Student: The target is a GyrI-like small molecule binding domain-containing protein from Cytophagaceae.

Target sequence: MQTKQAPPMTVLYYAADTTLKDLGQFWNVTAQGIYREANRLGIDITGPIYWVYYGVDSNPDTVFRLEVSLPVSEAIGQPEGFAFKDWEPFTCLTDLHLGPWENLHTTYSRLIPAVFEQGKQPTRIFREMYLNMDLKHPQNNVTEVQIGIA

Starting minibinder: SKPRPERAMDAMLEIIKELKERGASREEVKEHFREFFDEMKDAQKEYPALNMDSMDEDEYLRAMDNSDDPFDALAMILFILSLMVGLLPLQ

Predicted complex (target, then binder):
């Protein structure tokens, strides 16, 4: 577990308004759609894919914004169904989640109380960086969880 | 009809609305959370996938003490529990 400032990045992203219960529908765009679009545009992919959560809430039926975001070297061309943006530096408390995503709550349970214990306040912006994404062998997944802090 | 853990979550969300509207004290918020947490621990008897043993009540109470606004801490803690409840084979 460490506090860090993630660097600025350009990303190609797919945006949706969704709920916690409906997240499963975004694995196709995560695993295939955004990579197909980056390849169609002829741009270099510079890092692992992210899920960025804006405005998550205690209620699993609350609508929040999800951005499936792929770091790229530059914004080139006219994306179709996707968009470019530049991320600002991101101050966060972070830790690695090893294994199946169904246990992600255990990693958030380590991180969120720790933000408050450091005398800081979490933002409603969380990122999940998928360092190893193996849908057939979930025990091998490696995900970095990043809790935005004010 | 909703499963017991989901009903407990719904009830807690309604309690939070009331507590916010009347500006309840930090200690009142914590007491309602203790009651909710006890309910979730008891529900574990019927729903073993509800992994309450991995959840530390005292750590969550301290998060409410350490926050500028106890409702922000509570909302984040309930987000964690919502992720866990979403994994129950009740869907």
């Amino acid at each position: 577990m460490q506090t860090k400032q993630a660097p600025p990045m350009t990303v190609l992203y797919y945006a949706a308004d969704t709920t916690l219960k409906d997240l499963g529908q975004f694995w196709n765009v995560t695993a295939q759609g955004i990579y197909r679009e980056a390849n169609r545009l002829g741009i270099d992919i510079t890092g692992p894919i992210y899920w960025v959560y804006y405005g998550v809430d205690s209620n699993p039926d609350t609508v929040f914004r999800l951005e499936v975001s792929l770091p790229v070297s530059e914004a080139i061309g006219q994306p179709e169904g996707f968009a470019f943006k530049d991320w600002e530096p991101f101050t966060c408390l972070t830790d690695l989640h090893l294994g199946p995503w169904e246990n992600l709550h255990t990693t958030y349970s380590r991180l969120i109380p720790a933000v408050f214990e450091q005398g800081k306040q979490p933002t409603r912006i969380f990122r999940e960086m998928y360092l190893n994404m193996d849908l057939k062998h979930p025990q091998n997944n490696v995900t970095e969880v990043q809790i935005g802090i004010a | 009809s909703k499963p017991r853990p989901e009903r407990a979550m719904d009830a807690m969300l309604e309690i939070i609305k009331e507590l916010k509207e009347r500006g309840a004290s930090r200690e009142e918020v914590k007491e309602h959370f203790r009651e909710f947490f006890d309910e979730m621990k008891d529900a574990q008897k019927e729903y073993p996938a509800l992994n309450m043993d991995s959840m530390d009540e005292d750590e969550y109470l301290r998060a409410m003490d350490n926050s500028d606004d106890p409702f922000d801490a509570l909302a984040m803690i309930l987000f964690i529990l919502s992720l866990m409840v979403g994994l129950l084979p009740l869907q």

Tutor: Every structure and outcome here is a computational prediction, not a measurement.

Student: Determine whether binding rises with leucine in place of the binder's Ile80 and phenylalanine in place of Leu87.

Tutor: No, predicted binding falls sharply. In the binder's fourth helix, Ile80 rests against the target's His105, Tyr108, Ser109 and Ile112, and Leu87 against its Glu102. The variant cannot be placed reliably, so its contacts offer no explanation.

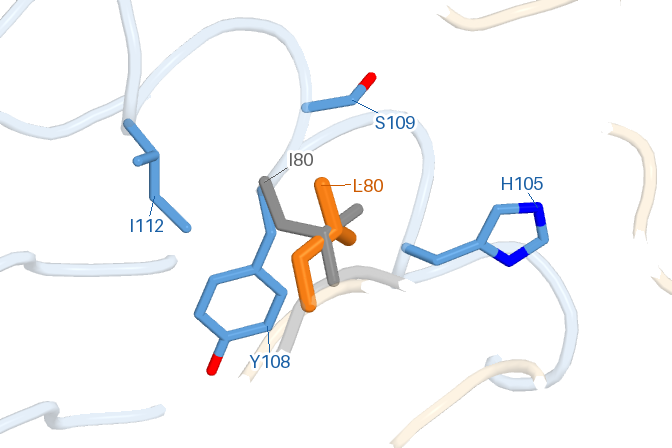
Leucine in place of Ile80 near the target's His105, Tyr108 and Ile112, with the old side chain gray, the new one orange and target residues blue. Here and below, any dashes link polar atoms that lie close in one sampled model; the text follows the consensus of the predictions, so the two can differ.

Student: Tell me whether tryptophan in place of Asp72, isoleucine in place of Leu78 and phenylalanine in place of Leu83 affect binding.

Tutor: They seem to: modelled binding weakens greatly. These fourth-helix positions originally meet the target at Phe116 and Arg124 (only lightly), at Ser58, and at Leu20, His105 and Tyr108, respectively. Bulky rings may crowd the interface, but no trustworthy arrangement emerges to show it.

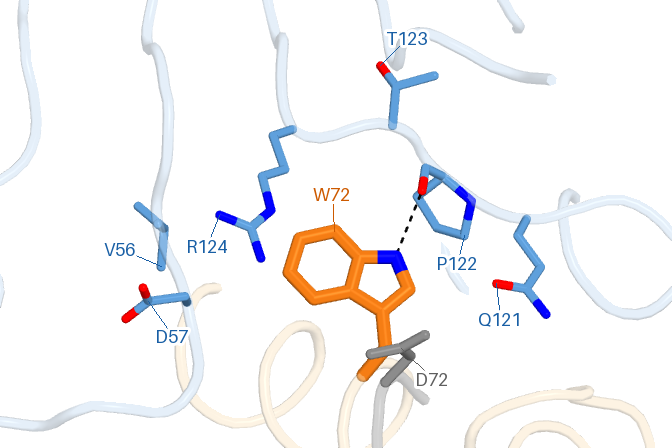
Tryptophan in place of Asp72 near the target's Gln121, Pro122 and Arg124.

Student: Would aspartate in place of Asn51 and lysine in place of Glu59 leave the binder binding any differently?

Tutor: Yes, much more strongly in the prediction, making this the best design so far. Loop residue Asn51 has no consistent partner, whereas aspartate hydrogen-bonds to the target's His105. In the third helix, Lys59 touches the target's Pro113 as glutamate did. The binder's Lys2 and Glu6 also gain salt bridges to the target's Asp61 and Lys21. The new hydrogen bond plausibly helps, though neither substitution is tested alone.

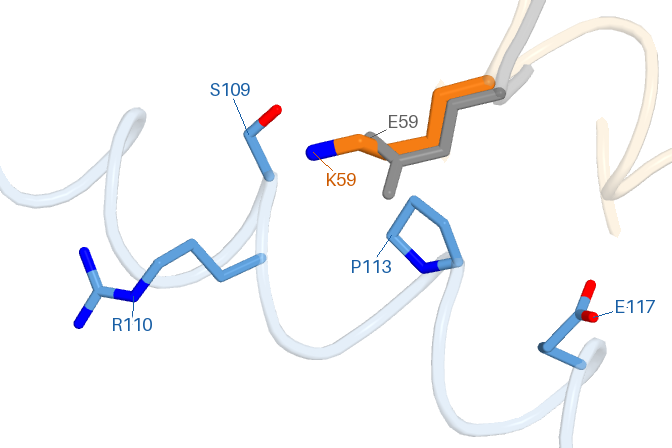
Lysine in place of Glu59 near the target's Arg110, Pro113 and Glu117.

Student: Leucine in place of Glu6, alanine in place of Ile80 and proline in place of Leu87: keep or toss?

Tutor: Toss; computed binding is far worse. In the first helix, Leu6 cannot form the salt bridge to the target's Lys21. Ala80 meets only the target's Ile112 and Pro113, and Pro87 leaves its Glu102 to graze its His105. The binder shifts, and Asp51 loses its hydrogen bond. Alanine probably fills too little space, and proline may disturb the helix.

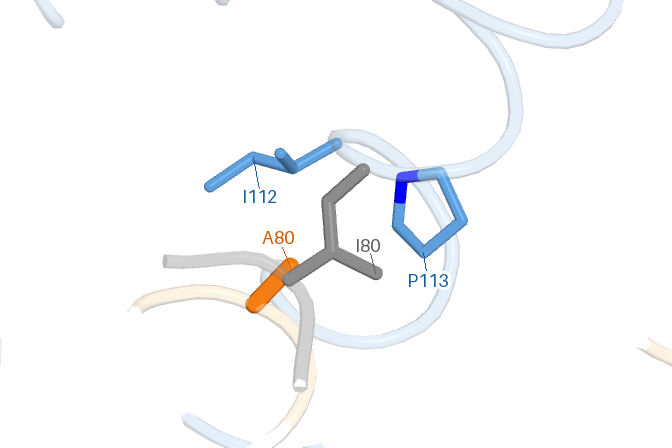
Alanine in place of Ile80 near the target's Ile112 and Pro113, with the old binder laid onto the new pose.

Student: Suppose someone swapped in asparagine in place of Ser67 and glutamine in place of Asp68. Would that be an upgrade?

Tutor: No, a large predicted downgrade. In this loop, Asn67 stays against the target's Phe116 and adds a hydrogen bond to its Gln121, while Gln68 loses aspartate's faint contact with Gln121. The binder's Ala63 also leaves the target's Pro113. These small changes don't explain so large a drop.

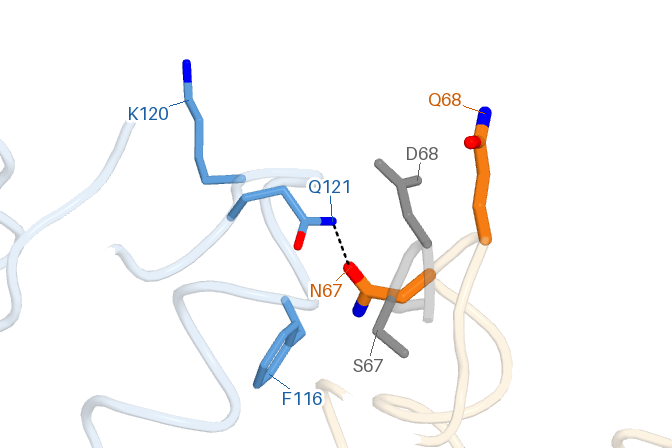
Asparagine in place of Ser67 and glutamine in place of Asp68 near the target's Phe116 and Gln121.

Student: Determine whether binding rises with isoleucine in place of Ala63 and glutamate in place of Asp72.

Tutor: No, it is predicted to fall. Ile63, in the third helix, still meets the target's Pro113 and Phe116, and Glu72 preserves aspartate's salt bridge to its Arg124. However, the binder's Asn66 and Met76 lose the target's Phe116 and Phe126, respectively. Perhaps a longer side chain holds the surfaces apart.

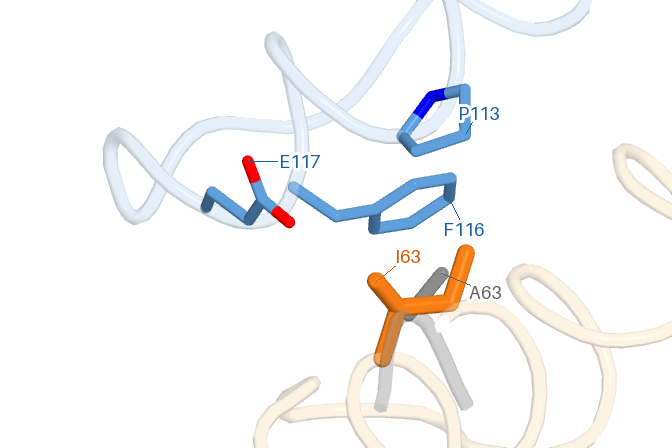
Isoleucine in place of Ala63 near the target's Pro113 and Phe116.

Student: Tell me whether isoleucine in place of Asn66, leucine in place of Ile80 and valine in place of Leu83 affect binding.

Tutor: They seem to: expected binding weakens markedly. Ile66, in the third helix, keeps the target's Phe116 and adds its Glu117. But Leu80 loses the target's Ile112, and Val83 trades its Leu104, His105 and Tyr108 for Leu20. A looser fit against that target helix is a likely cause.

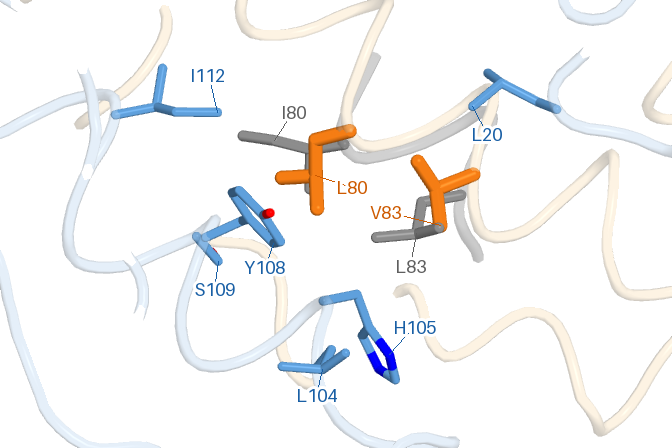
Leucine in place of Ile80 and valine in place of Leu83 near the target's Leu20, His105, Tyr108 and Ile112.

Student: Would asparagine in place of Pro3 and glutamate in place of Asp68 change how strongly it binds?

Tutor: No, predicted binding is essentially the same, so neither is kept. Position 3, in the opening loop, has no lasting target contact either way. The longer Glu68 sits more fully against the target's Gln121, but losses elsewhere, including the binder's Glu6 salt bridge, may offset that.

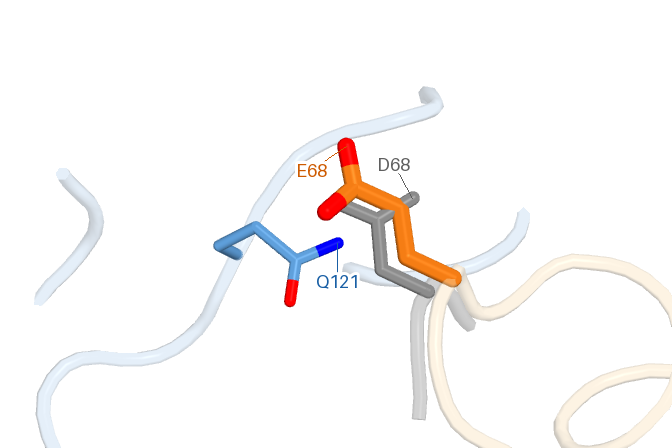
Glutamate in place of Asp68 near the target's Gln121.

Student: Glutamate in place of Ala75 and leucine in place of Ser82: keep or toss?

Tutor: Keep; modelled binding improves, and this becomes the best design so far. Both sit in the fourth helix. Alanine only brushes the target's Arg124, while glutamate forms a salt bridge with it. Leu82 gives up serine's hydrogen bond to the target's Ser58 backbone but nestles against its Leu20, Ser58 and Pro60. Charge pairing and nonpolar burial may both help. The binder's Lys2 and Glu6 salt bridges vanish, so they seem dispensable.

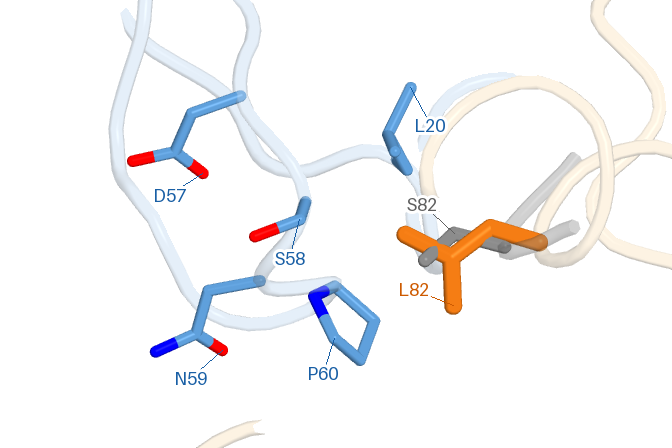
Leucine in place of Ser82 near the target's Leu20, Ser58 and Pro60.

Student: Suppose someone swapped in glutamine in place of Glu75 and lysine in place of Leu82. An upgrade?

Tutor: No, a computed downgrade. Neutral Gln75 exchanges the salt bridge for a hydrogen bond to the target's Ser58, and Lys82 retains only the target's Pro60. This suggests the acid, the nonpolar side chain or both matter.

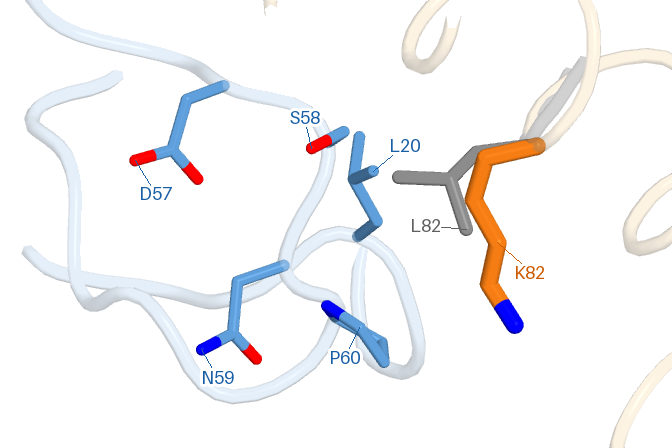
Lysine in place of Leu82 near the target's Leu20, Ser58 and Pro60.

Student: Determine whether binding rises with tyrosine in place of Asp51, threonine in place of Leu78 and methionine in place of Phe79.

Tutor: No, it falls steeply in the prediction. Tyr51 loses the hydrogen bond to the target's His105, while Thr78 stays against its Ser58. In the fourth helix, Phe79 lies among the target's Leu20, Val56, Tyr108 and Phe126; methionine loses Leu20 and Tyr108 and picks up Asp57. A broad ring probably fills this hydrophobic patch better.

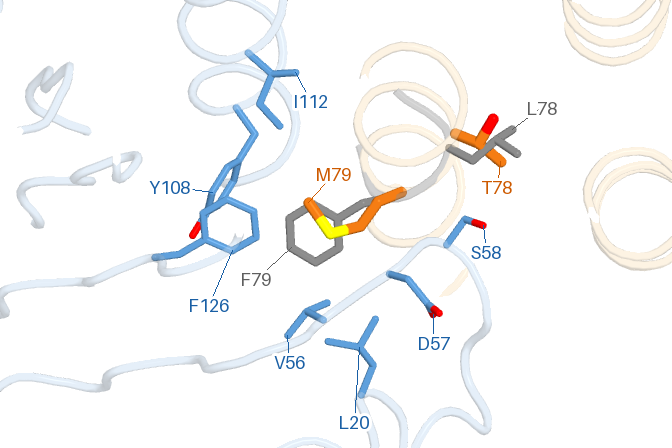
Methionine in place of Phe79 and threonine in place of Leu78 near the target's Leu20, Val56, Tyr108 and Phe126.

Student: Tell me whether serine in place of Met9, glutamine in place of Tyr60 and aspartate in place of Ala63 affect binding.

Tutor: They seem to: predicted binding is far weaker. Met9, in the first helix, only skims the target's Ser58. In the third, Tyr60 hydrogen-bonds to the target's Ser109 and leans on its Pro113, while Ala63 meets Pro113 and Phe116. Losing the ring or putting a charge against that nonpolar surface could hurt, but the variant's placement is too uncertain to tell.

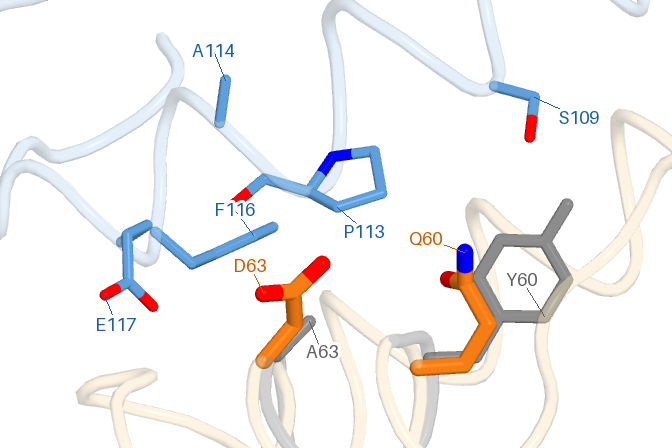
Aspartate in place of Ala63 and glutamine in place of Tyr60 near the target's Ser109, Pro113 and Phe116, with the variant laid onto the earlier design's pose.

Student: Would histidine in place of Asp51, leucine in place of Asn66 and tyrosine in place of Asp72 leave it binding any differently?

Tutor: Yes, it is expected to bind more weakly. His51 loses the target's His105. Leu66 stays by the target's Phe116 and Glu117, trading a hydrogen bond to Glu117 for a backbone one with Gln121. Tyr72 lies along the target's Pro122, Thr123 and Arg124 and hydrogen-bonds to Thr123's backbone, but forfeits the salt bridge. The new contacts apparently don't repay the losses.

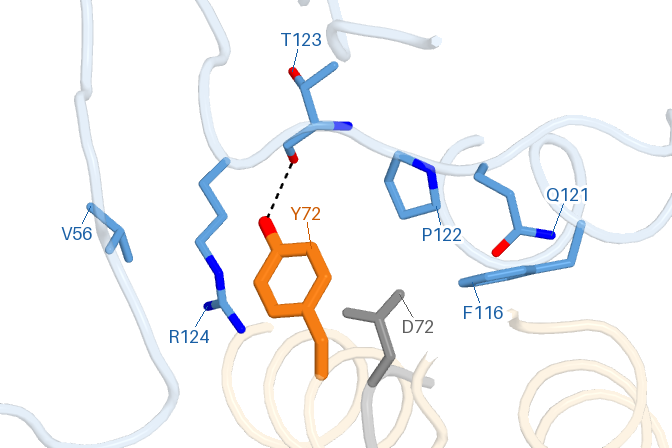
Tyrosine in place of Asp72 near the target's Pro122, Thr123 and Arg124.

Student: Isoleucine in place of Leu13 and phenylalanine in place of Leu88: keep or toss?

Tutor: Either; computed binding hardly moves, so the best design so far stands. In the first helix, Leu13 touches the target's Ser58 and Asn59, and isoleucine keeps only Asn59. In the binder's tail, Phe88 gains a contact with the target's Leu104. The changes may cancel, or both may matter little.

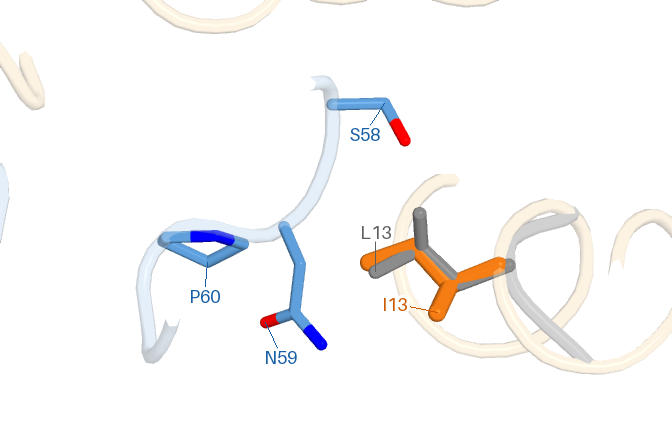
Isoleucine in place of Leu13 near the target's Ser58 and Asn59.

Student: Suppose someone swapped in asparagine in place of Leu13, glutamate in place of Asp72 and glutamine in place of Leu87. An upgrade?

Tutor: Yes, a predicted upgrade, and all three are kept. Asn13 preserves leucine's contacts and hydrogen-bonds to the target's Ser58, including its backbone; an amide plausibly suits this polar loop. Glu72 leaves the target's Arg124, which the binder's Glu75 still holds, to hydrogen-bond with the target's Gln121 and touch its Pro122. Gln87 reaches the target's Glu102, which leucine no longer contacts. Glu72 also appears in an earlier, worse variant, so its value is uncertain.

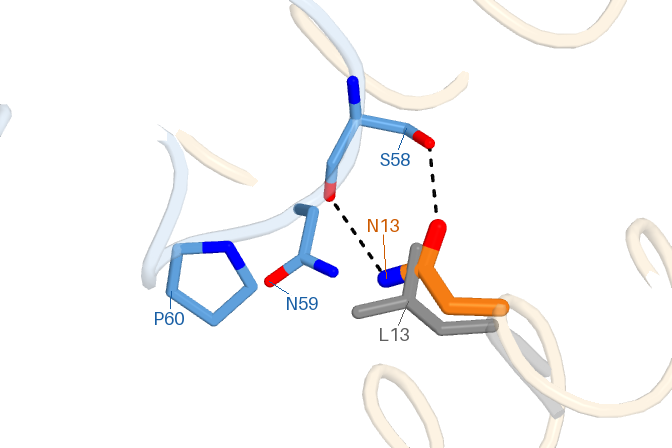
Asparagine in place of Leu13 near the target's Ser58 and Asn59.

Student: Which design is best overall?

Tutor: That last variant, with a confidently modelled interface and predicted binding far better than at the start. It carries Asn13, Asp51, Lys59, Glu72, Glu75, Leu82 and Gln87.

Final sequence: SKPRPERAMDAMNEIIKELKERGASREEVKEHFREFFDEMKDAQKEYPALDMDSMDEDKYLRAMDNSDDPFEALEMILFILLLMVGQLPLQ

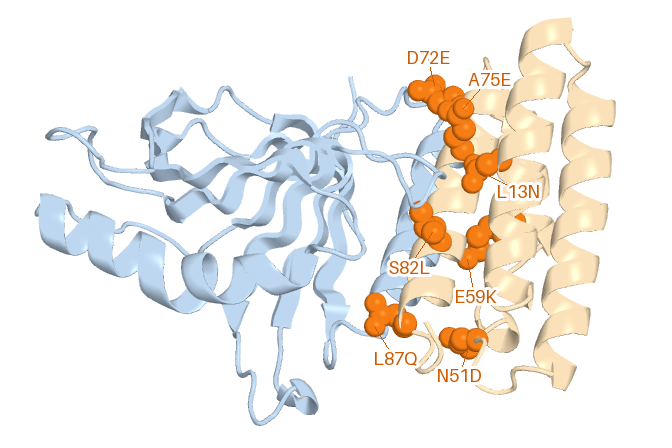
The whole final complex, with the target pale blue, the binder pale orange and side chains that differ from the start as orange spheres.

Student: What does this target want from a binder?

Tutor: The predictions favor a hydrophobic face on the binder's fourth helix: an aromatic ring at 79 against the target's Leu20, Val56, Tyr108 and Phe126, flanked by Met76, Ile80, Leu82 and Leu83. On the third helix, they favor Tyr60 and a small residue at 63 beside the target's Pro113.

Around that core, they favor matched polar partners: aspartate at 51 for the target's His105, glutamate at 75 for its Arg124 and asparagine at 13 for its Ser58.

They disfavor variants that replace Ile80 or Leu83, remove the ring at 60 or 79, enlarge Ala63, or put rings at 51 or 72 or lysine at 82. Since substitutions always come in groups, each preference remains an inference.